The surface this nanobody covers is a patch of strands and neighboring loops on a WWE domain-containing protein from an unclassified Rotaria. It mixes exposed hydrophobic side chains with polar and charged ones.

Target sequence: MSGNPQWFWNASSDPFSKSEPPTWTPYSLADNAKIESAFQKGDTKVQLGNYVIHIRDHMQVNQNDFTRQRPIKRVE

Starting nanobody: QVQLQESGGGLVQAGGSLRLSCAASGRAVSDFAMGWYRQAPGKERELVATIGRGGVIFYADSVRGRFTIARDNAKNTVYLQMNSLNPEDTAVYYCNAKSPNARLPPPEEYWGQGTQVTVSS

Predicted structure:
């Protein structure tokens, strides 16, 4: 479908590495719709199972281990 | 390896403030998720605050609004500003550095020796 924004998360082994290239993995259809709906409403966070998406920070955070953080991005 | 040294603990009256410092050597604090934990006598060590490599911060509910974690990469130091202290905050406070490398079990994890905070009524 044309024009649907897609959200991605960085699945690299070290997602903050300066030398490892990012591995942008798309969110599922259902999760992408949740993130996009929250983004359009101006929410700052959305929960996806064991993760919380920090929309303004562009970060996925593991709810059970707050030290596990991964960048996300939106592609229009 | 990273070495962590806490400082800034002490005795303070209820309602007072303290700033804890965690100086790191060997590696940059920006390479780790950094955190503060505390352990009161007879209790389990508990999370107080963390700042991830991505900069997202978490606070335990018991300290939210009173404590602030900050990271200063130029000084290679992490701080915990503690305001509005009450006797329930009395504990040994530990600095923690944790590698976010999810593929290598166990993750790298380092602890400081701890600094005592005592809040009197």
């Amino acid at each position: 479908m044309s024009g649907n924004p897609q959200w991605f998360w960085n699945a690299s082994s070290d997602p903050f590495s300066k030398s490892e290239p990012p591995t942008w993995t798309p969110y599922s259809l259902a999760d992408n719709a949740k993130i996009e709906s929250a983004f359009q409403k101006g929410d700052t966070k959305v929960q996806l199972g064991n993760y919380v998406i920090h929309i303004r920070d562009h970060m996925q955070v593991n709810q059970n281990d707050f030290t596990r953080q991964r960048p996300i991005k939106r592609v229009e | 390896q990273v070495q962590l040294q806490e400082s800034g603990g002490g005795l303070v009256q209820a309602g007072g403030s303290l700033r804890l410092s965690c100086a790191a050597s060997g590696r940059a604090v920006s390479d780790f998720a950094m955190g503060w934990y505390r352990q009161a006598p007879g209790k389990e060590r508990e999370l107080v605050a963390t700042i991830g490599r991505g900069g997202v911060i978490f606070y335990a509910d018991s300290v939210r609004g009173r404590f602030t974690i900050a990271r200063d990469n130029a000084k290679n130091t992490v701080y915990l500003q503690m305001n509005s202290l009450n006797p329930e905050d009395t504990a040994v406070y530990y600095c923690n550095a944790k590698s976010p490398n999810a593929r290598l079990p166990p993750p790298e994890e380092y602890w400081g020796q701890g600094t005592q905070v005592t809040v009197s009524s």

Numbering runs sequentially along each chain, with no antibody scheme. Each candidate modifies the best design so far. All structures and changes in binding come from computation, not measurement.

## Position 103

Would lysine in place of the binder's Arg103 be a gain or a loss for binding?

Prediction: Neither one. Arg103, in the CDR3 loop, rests against target Ser13. The candidate cannot be placed reliably on the target, so lysine's contacts are unknown. Arginine stays.

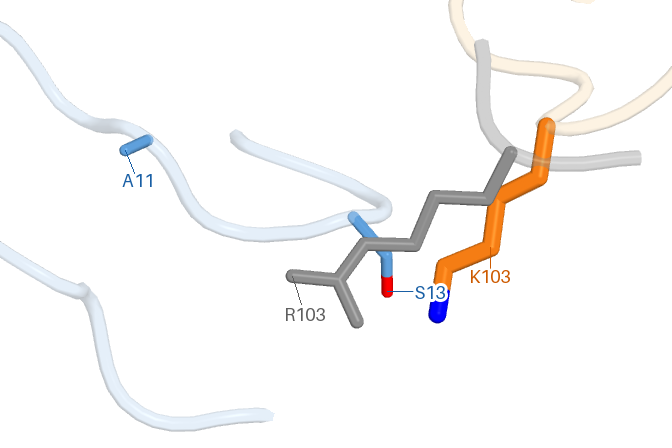
Lysine (orange) in place of Arg103 (gray), with target Ala11 and Ser13 (blue). Only one of the repeated predictions is pictured each time, with dashes for its possible hydrogen bonds; the description keeps to bonds found in a majority of the models.

## Position 54

Does leucine in place of Gly54 give the binder better affinity?

Prediction: No, poorer affinity. Gly54, in CDR2, hydrogen-bonds through its backbone to target Gln69. Leucine's placement is uncertain, but its bulk may disturb that close approach.

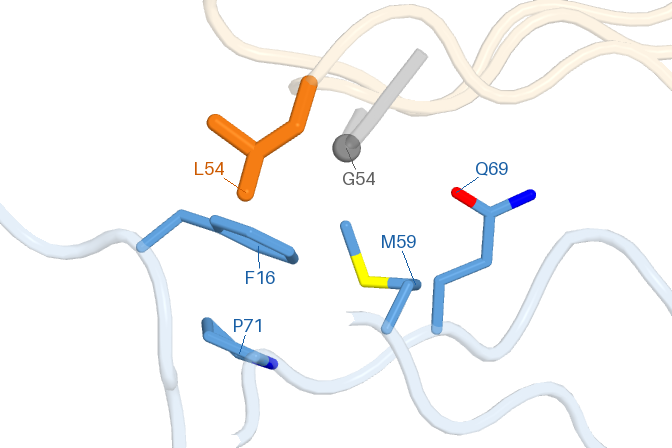
Leucine in place of Gly54, with target Phe16, Met59, Gln69 and Pro71.

## Position 100

If the budget covers only improved binders, does histidine in place of Pro100 qualify?

Prediction: It qualifies; binding goes up. The CDR3 proline only grazes target Thr67, whereas histidine, with its polar ring, hydrogen-bonds to it and lies against target Arg68. Binder Ala102 also gains packing and a backbone hydrogen bond with target Ser13. Histidine is carried forward.

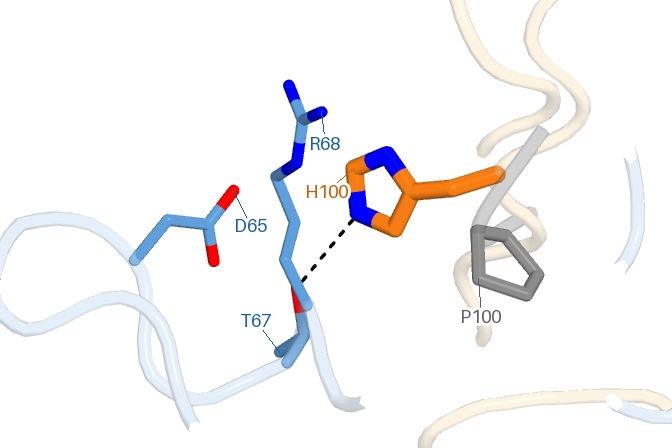
Histidine in place of Pro100, with target Asp65, Thr67 and Arg68.

## Position 53

Which binds more strongly, a candidate with tyrosine in place of Arg53 or the best design so far?

Prediction: The best design so far. Both side chains reach from CDR2 to target Phe16, but tyrosine loses the salt bridge to target Asp14, and binder His100 loses its hydrogen bond. New contacts with target Pro15, Thr67 and Gln69 apparently fail to compensate.

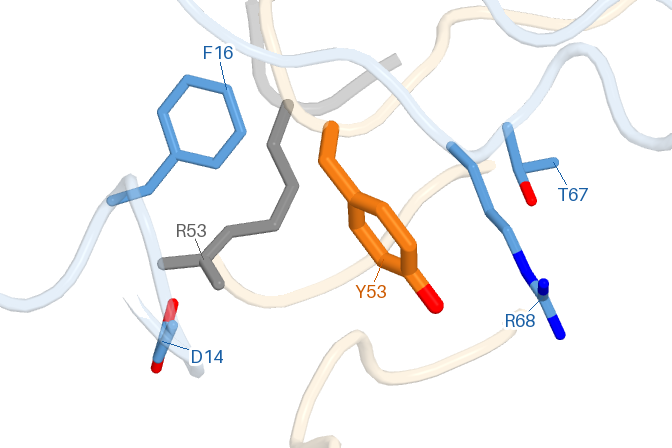
Tyrosine in place of Arg53, with target Asp14, Phe16, Thr67 and Arg68.

## Positions 55, 101 and 102

How would arginine in place of Gly55, phenylalanine in place of Asn101 and leucine in place of Ala102 change the binder's engagement?

Prediction: They weaken it. Arginine, like glycine, just brushes target Gln69, while phenylalanine and leucine meet target Asp14 and Arg70, respectively. Ala102's backbone bond to target Ser13 disappears, as does a salt bridge from binder Arg103 to target Glu20. Those polar losses may outweigh the new packing.

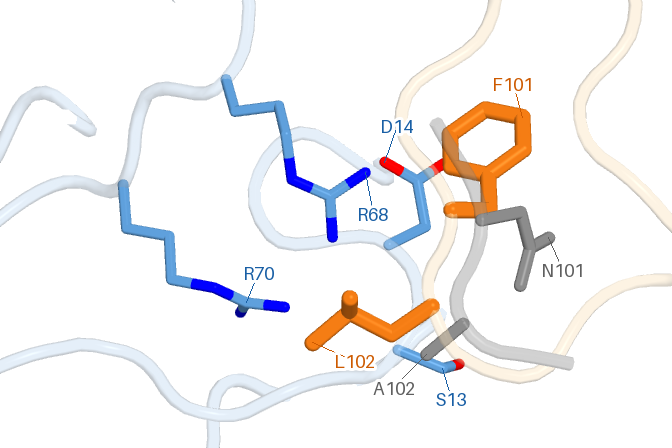
Leucine in place of Ala102 and phenylalanine in place of Asn101, with target Ser13, Asp14, Arg68 and Arg70.

## Positions 53, 98 and 100

Would aspartate in place of Arg53, threonine in place of Lys98 and glutamine in place of His100 be a gain or a loss for the binder?

Prediction: A large loss. Lys98 and His100 both contact target Thr67, and Arg53 pairs with target Asp14. No dependable structure emerges, so repulsion between the aspartates is only one possible cause.

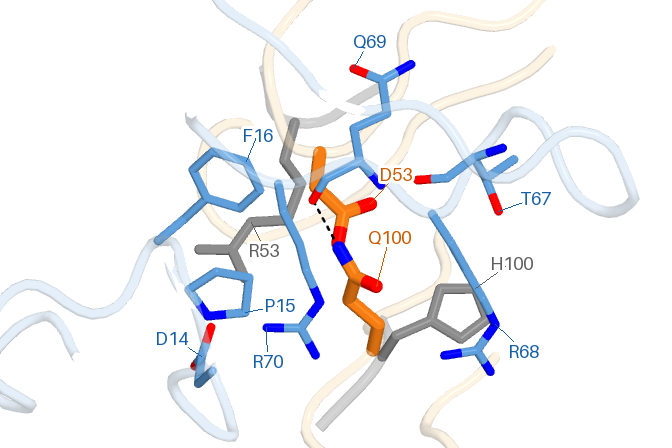
Glutamine in place of His100 and aspartate in place of Arg53, with target Asp14, Phe16, Thr67 and Arg68.

## Positions 52, 54 and 101

Do glutamate in place of Gly52, serine in place of Gly54 and threonine in place of Asn101 improve the binder's affinity?

Prediction: No, affinity falls. Both glycines lie by target Gln69, and Asn101 skims target Ser13 and Asp14. Added side chains might crowd CDR2, though the new arrangement is unresolved.

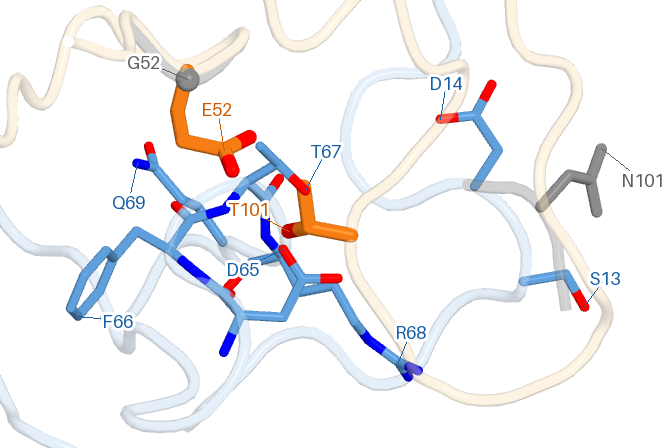
Threonine in place of Asn101 and glutamate in place of Gly52, overlaid on the earlier pose with target Ser13, Asp14 and Gln69.

## Positions 33, 53 and 58

Does a binder with valine in place of Ala33, glycine in place of Arg53 and leucine in place of Phe58 earn room in the budget?

Prediction: It doesn't; binding drops sharply. Ala33, in CDR1, touches target Thr67, and Phe58, in CDR2, meets target Phe66. Glycine cannot supply Arg53's salt bridge, but the new contacts are uncertain and no single substitution can take the blame.

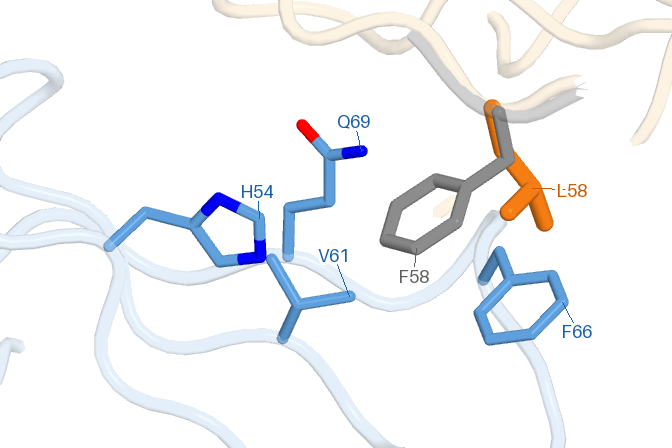
Leucine in place of Phe58, overlaid on the earlier pose with target His54, Val61, Phe66 and Gln69.

## Positions 50, 52 and 58

How does a candidate with glutamate in place of Thr50, threonine in place of Gly52 and leucine in place of Phe58 rank against the best design so far?

Prediction: The existing design binds far more strongly. Its three CDR2 residues face target Thr67, Gln69 and Phe66, respectively. Without a trustworthy pose, added charge, crowding and lost aromatic packing all remain plausible causes.

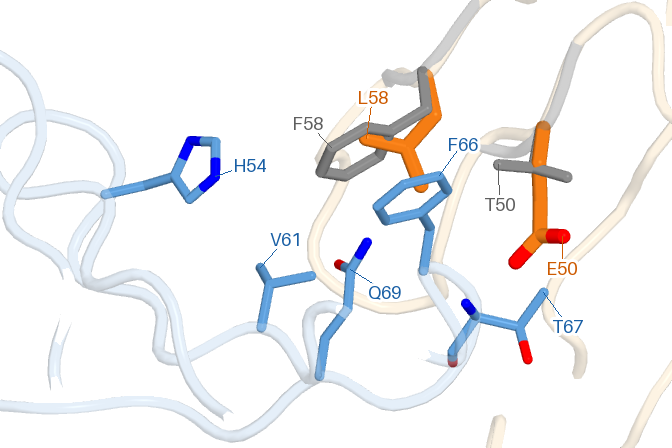
Leucine in place of Phe58 and glutamate in place of Thr50, overlaid on the earlier pose with target Phe66, Thr67 and Gln69.

## Position 54 again

How would serine in place of Gly54, alone, change the binder's engagement?

Prediction: It weakens engagement greatly. The fate of the backbone bond to target Gln69 is unclear. Since small, polar serine and bulky leucine both do harm, this spot probably needs glycine's compactness or backbone flexibility.

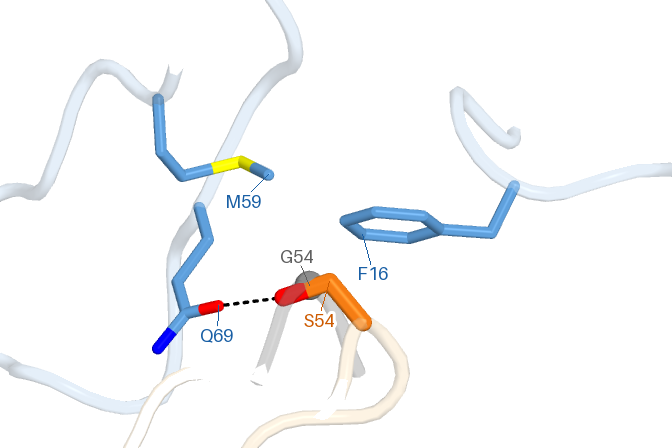
Serine in place of Gly54, with target Phe16, Met59 and Gln69.

## Position 99

Would tyrosine in place of the binder's Ser99 be a gain or a loss?

Prediction: A large gain. This CDR3 serine makes no lasting contact, while tyrosine lies against target Asp14 and hydrogen-bonds to it. The ring seems to carry a hydroxyl across a gap that serine cannot span. Tyrosine is carried forward.

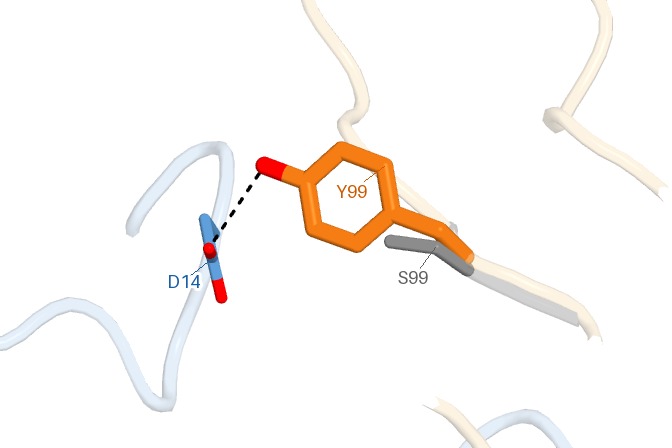
Tyrosine in place of Ser99, with target Asp14.

## Position 55

Does lysine in place of Gly55 give the binder better affinity?

Prediction: No, about equal affinity. Either residue only grazes target Gln69, suggesting room for a side chain but little for it to grip. Glycine stays.

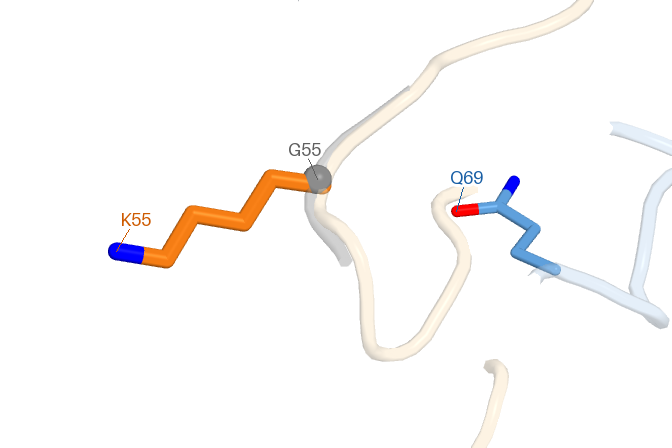
Lysine in place of Gly55, with target Gln69.

## Positions 55, 56 and 106

Does a binder with lysine in place of Gly55, isoleucine in place of Val56 and serine in place of Pro106 qualify for the budget?

Prediction: It qualifies; binding rises. Like valine, isoleucine nestles among target His54, Asp57, Met59, Val61 and Gln69, keeping a backbone bond to the last. Lysine still hardly reaches the target, and position 106 has no stable contact before or after. Isoleucine might fill the patch better, but the unchanged contacts do not explain the gain. All three are carried forward.

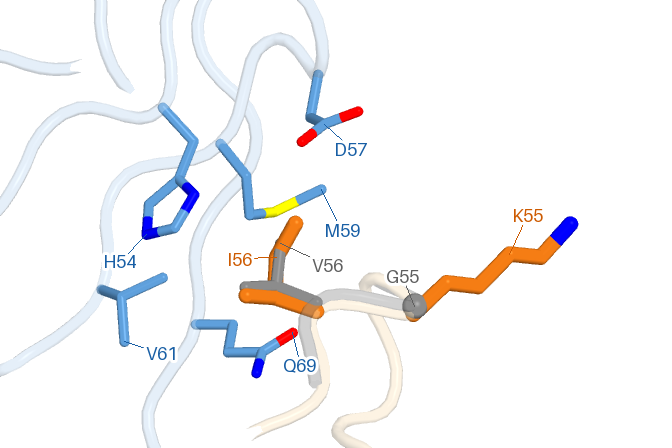
Isoleucine in place of Val56 and lysine in place of Gly55, with target His54, Asp57, Met59, Val61 and Gln69.

## Position 101

Which binds more strongly, a candidate with arginine in place of Asn101 or the best design so far?

Prediction: The best design so far. Asn101 now sits against target Ser13, which arginine merely skims. Binder Arg103 loses its contact there too, and a new hydrogen bond from binder His100 to target Arg68 seems insufficient compensation.

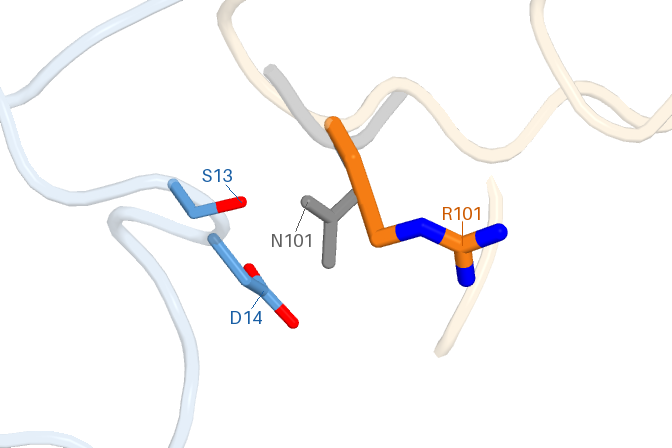
Arginine in place of Asn101, with target Ser13 and Asp14.

## Positions 52, 53 and 54

How would arginine in place of Gly52, lysine in place of Arg53 and threonine in place of Gly54 change the binder's engagement?

Prediction: They weaken it severely. Lysine preserves the charge that pairs with target Asp14, but both glycines beside target Gln69 acquire side chains. Crowding is plausible, though the modelled complex is too uncertain to show it.

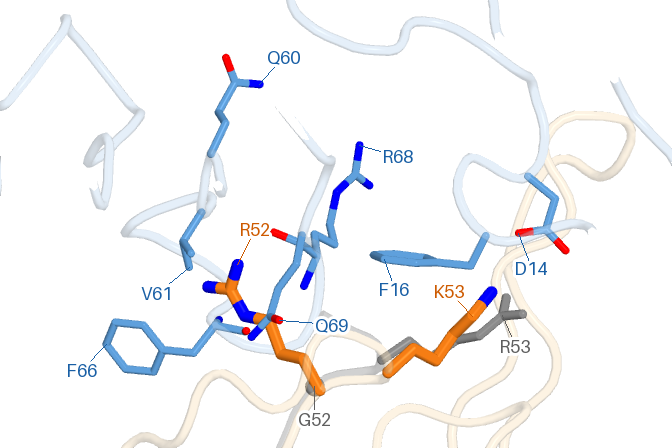
Lysine in place of Arg53 and arginine in place of Gly52, overlaid on the earlier pose with target Asp14, Phe16 and Gln69.

## Position 52

Would arginine in place of the binder's Gly52, by itself, be a gain or a loss?

Prediction: A large loss. Glycine scarcely contacts target Gln69, and the candidate has no convincing placement. Glycine's value here may lie in how little space it takes.

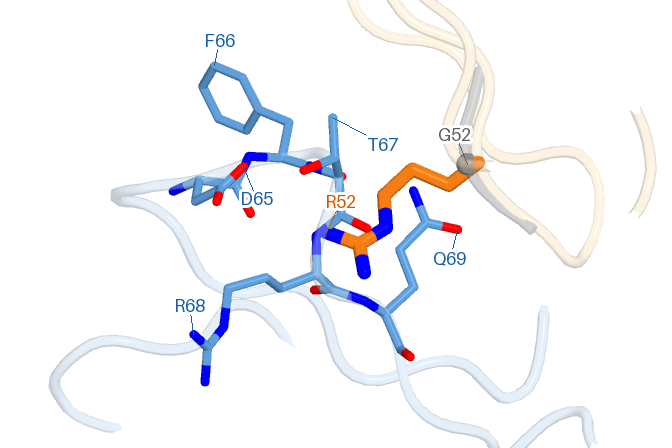
Arginine in place of Gly52, overlaid on the earlier pose with target Asp65 through Gln69.

## Positions 54, 56 and 103

Do leucine in place of Gly54, leucine in place of Ile56 and proline in place of Arg103 improve the binder's affinity?

Prediction: No, much poorer affinity. The originals contact the target at Gln69, the Met59 patch and Ser13; their replacements cannot be positioned with confidence. Leucine at 54 hurts alone, so it probably contributes.

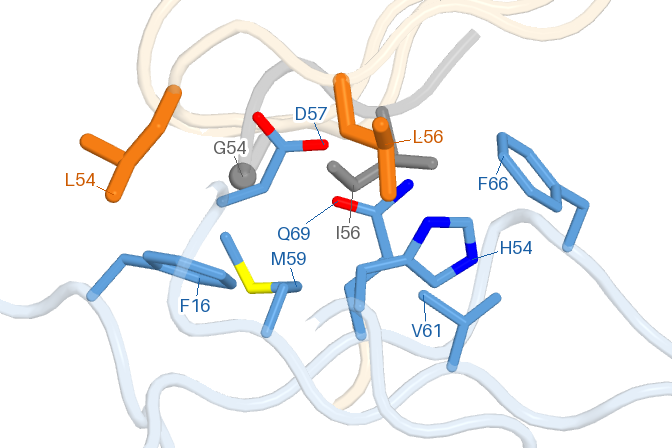
Leucines in place of Ile56 and Gly54, with target Phe16, Met59, Val61 and Gln69.

## Position 103 again

On a budget reserved for improvements, does glutamate in place of the binder's Arg103 qualify?

Prediction: It doesn't; binding is flat. Glutamate keeps the packing against target Ser13 and adds a hydrogen bond, while the binder's framework residue Leu47 loses touch with target Phe66. Positive charge appears dispensable here, but arginine stays.

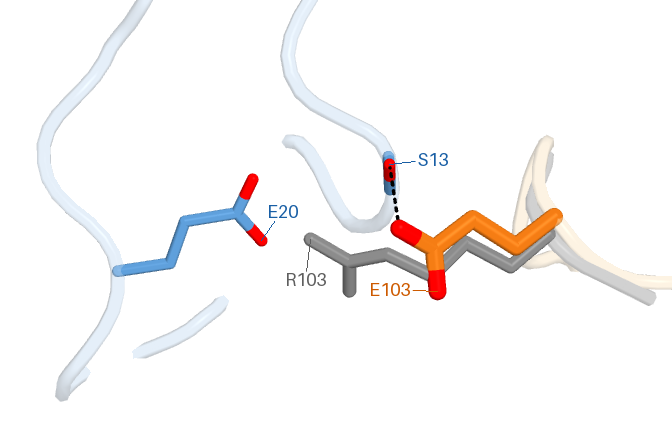
Glutamate in place of Arg103, with target Ser13 and Glu20.

## What the target favors

The best design overall is: QVQLQESGGGLVQAGGSLRLSCAASGRAVSDFAMGWYRQAPGKERELVATIGRGKIIFYADSVRGRFTIARDNAKNTVYLQMNSLNPEDTAVYYCNAKYHNARLPSPEEYWGQGTQVTVSS

It carries Lys55, Ile56, Tyr99, His100 and Ser106, has a confidently modelled interface, and is predicted to bind far better than the starting nanobody.

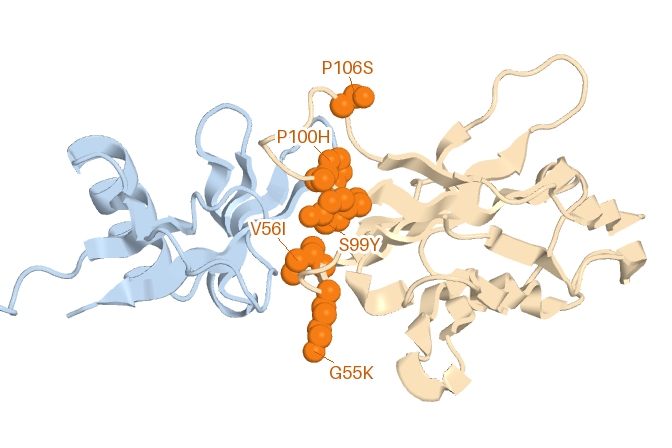
The final complex, with the target pale blue, the binder pale orange and the substituted side chains as orange spheres.

In the binder's CDR3, the predictions favor rings that can hydrogen-bond: Tyr99 for target Asp14 and His100 for target Thr67. They also favor keeping the binder's compact Asn101 and Ala102 against target Ser13. In CDR2, they favor positively charged Arg53 opposite target Asp14 and a branched hydrophobic residue at 56, isoleucine in the best design, against target Met59 and Val61. Binder Ala33, Thr50, Phe58 and Lys98 pack around target Phe66 and Thr67, though their individual importance is untested.

Binder positions 55 and 103 look more tolerant of changes in charge. The predictions argue against giving up the binder's Arg53 salt bridge, loosening its hold on target Ser13, or adding side chains at its Gly52 and Gly54.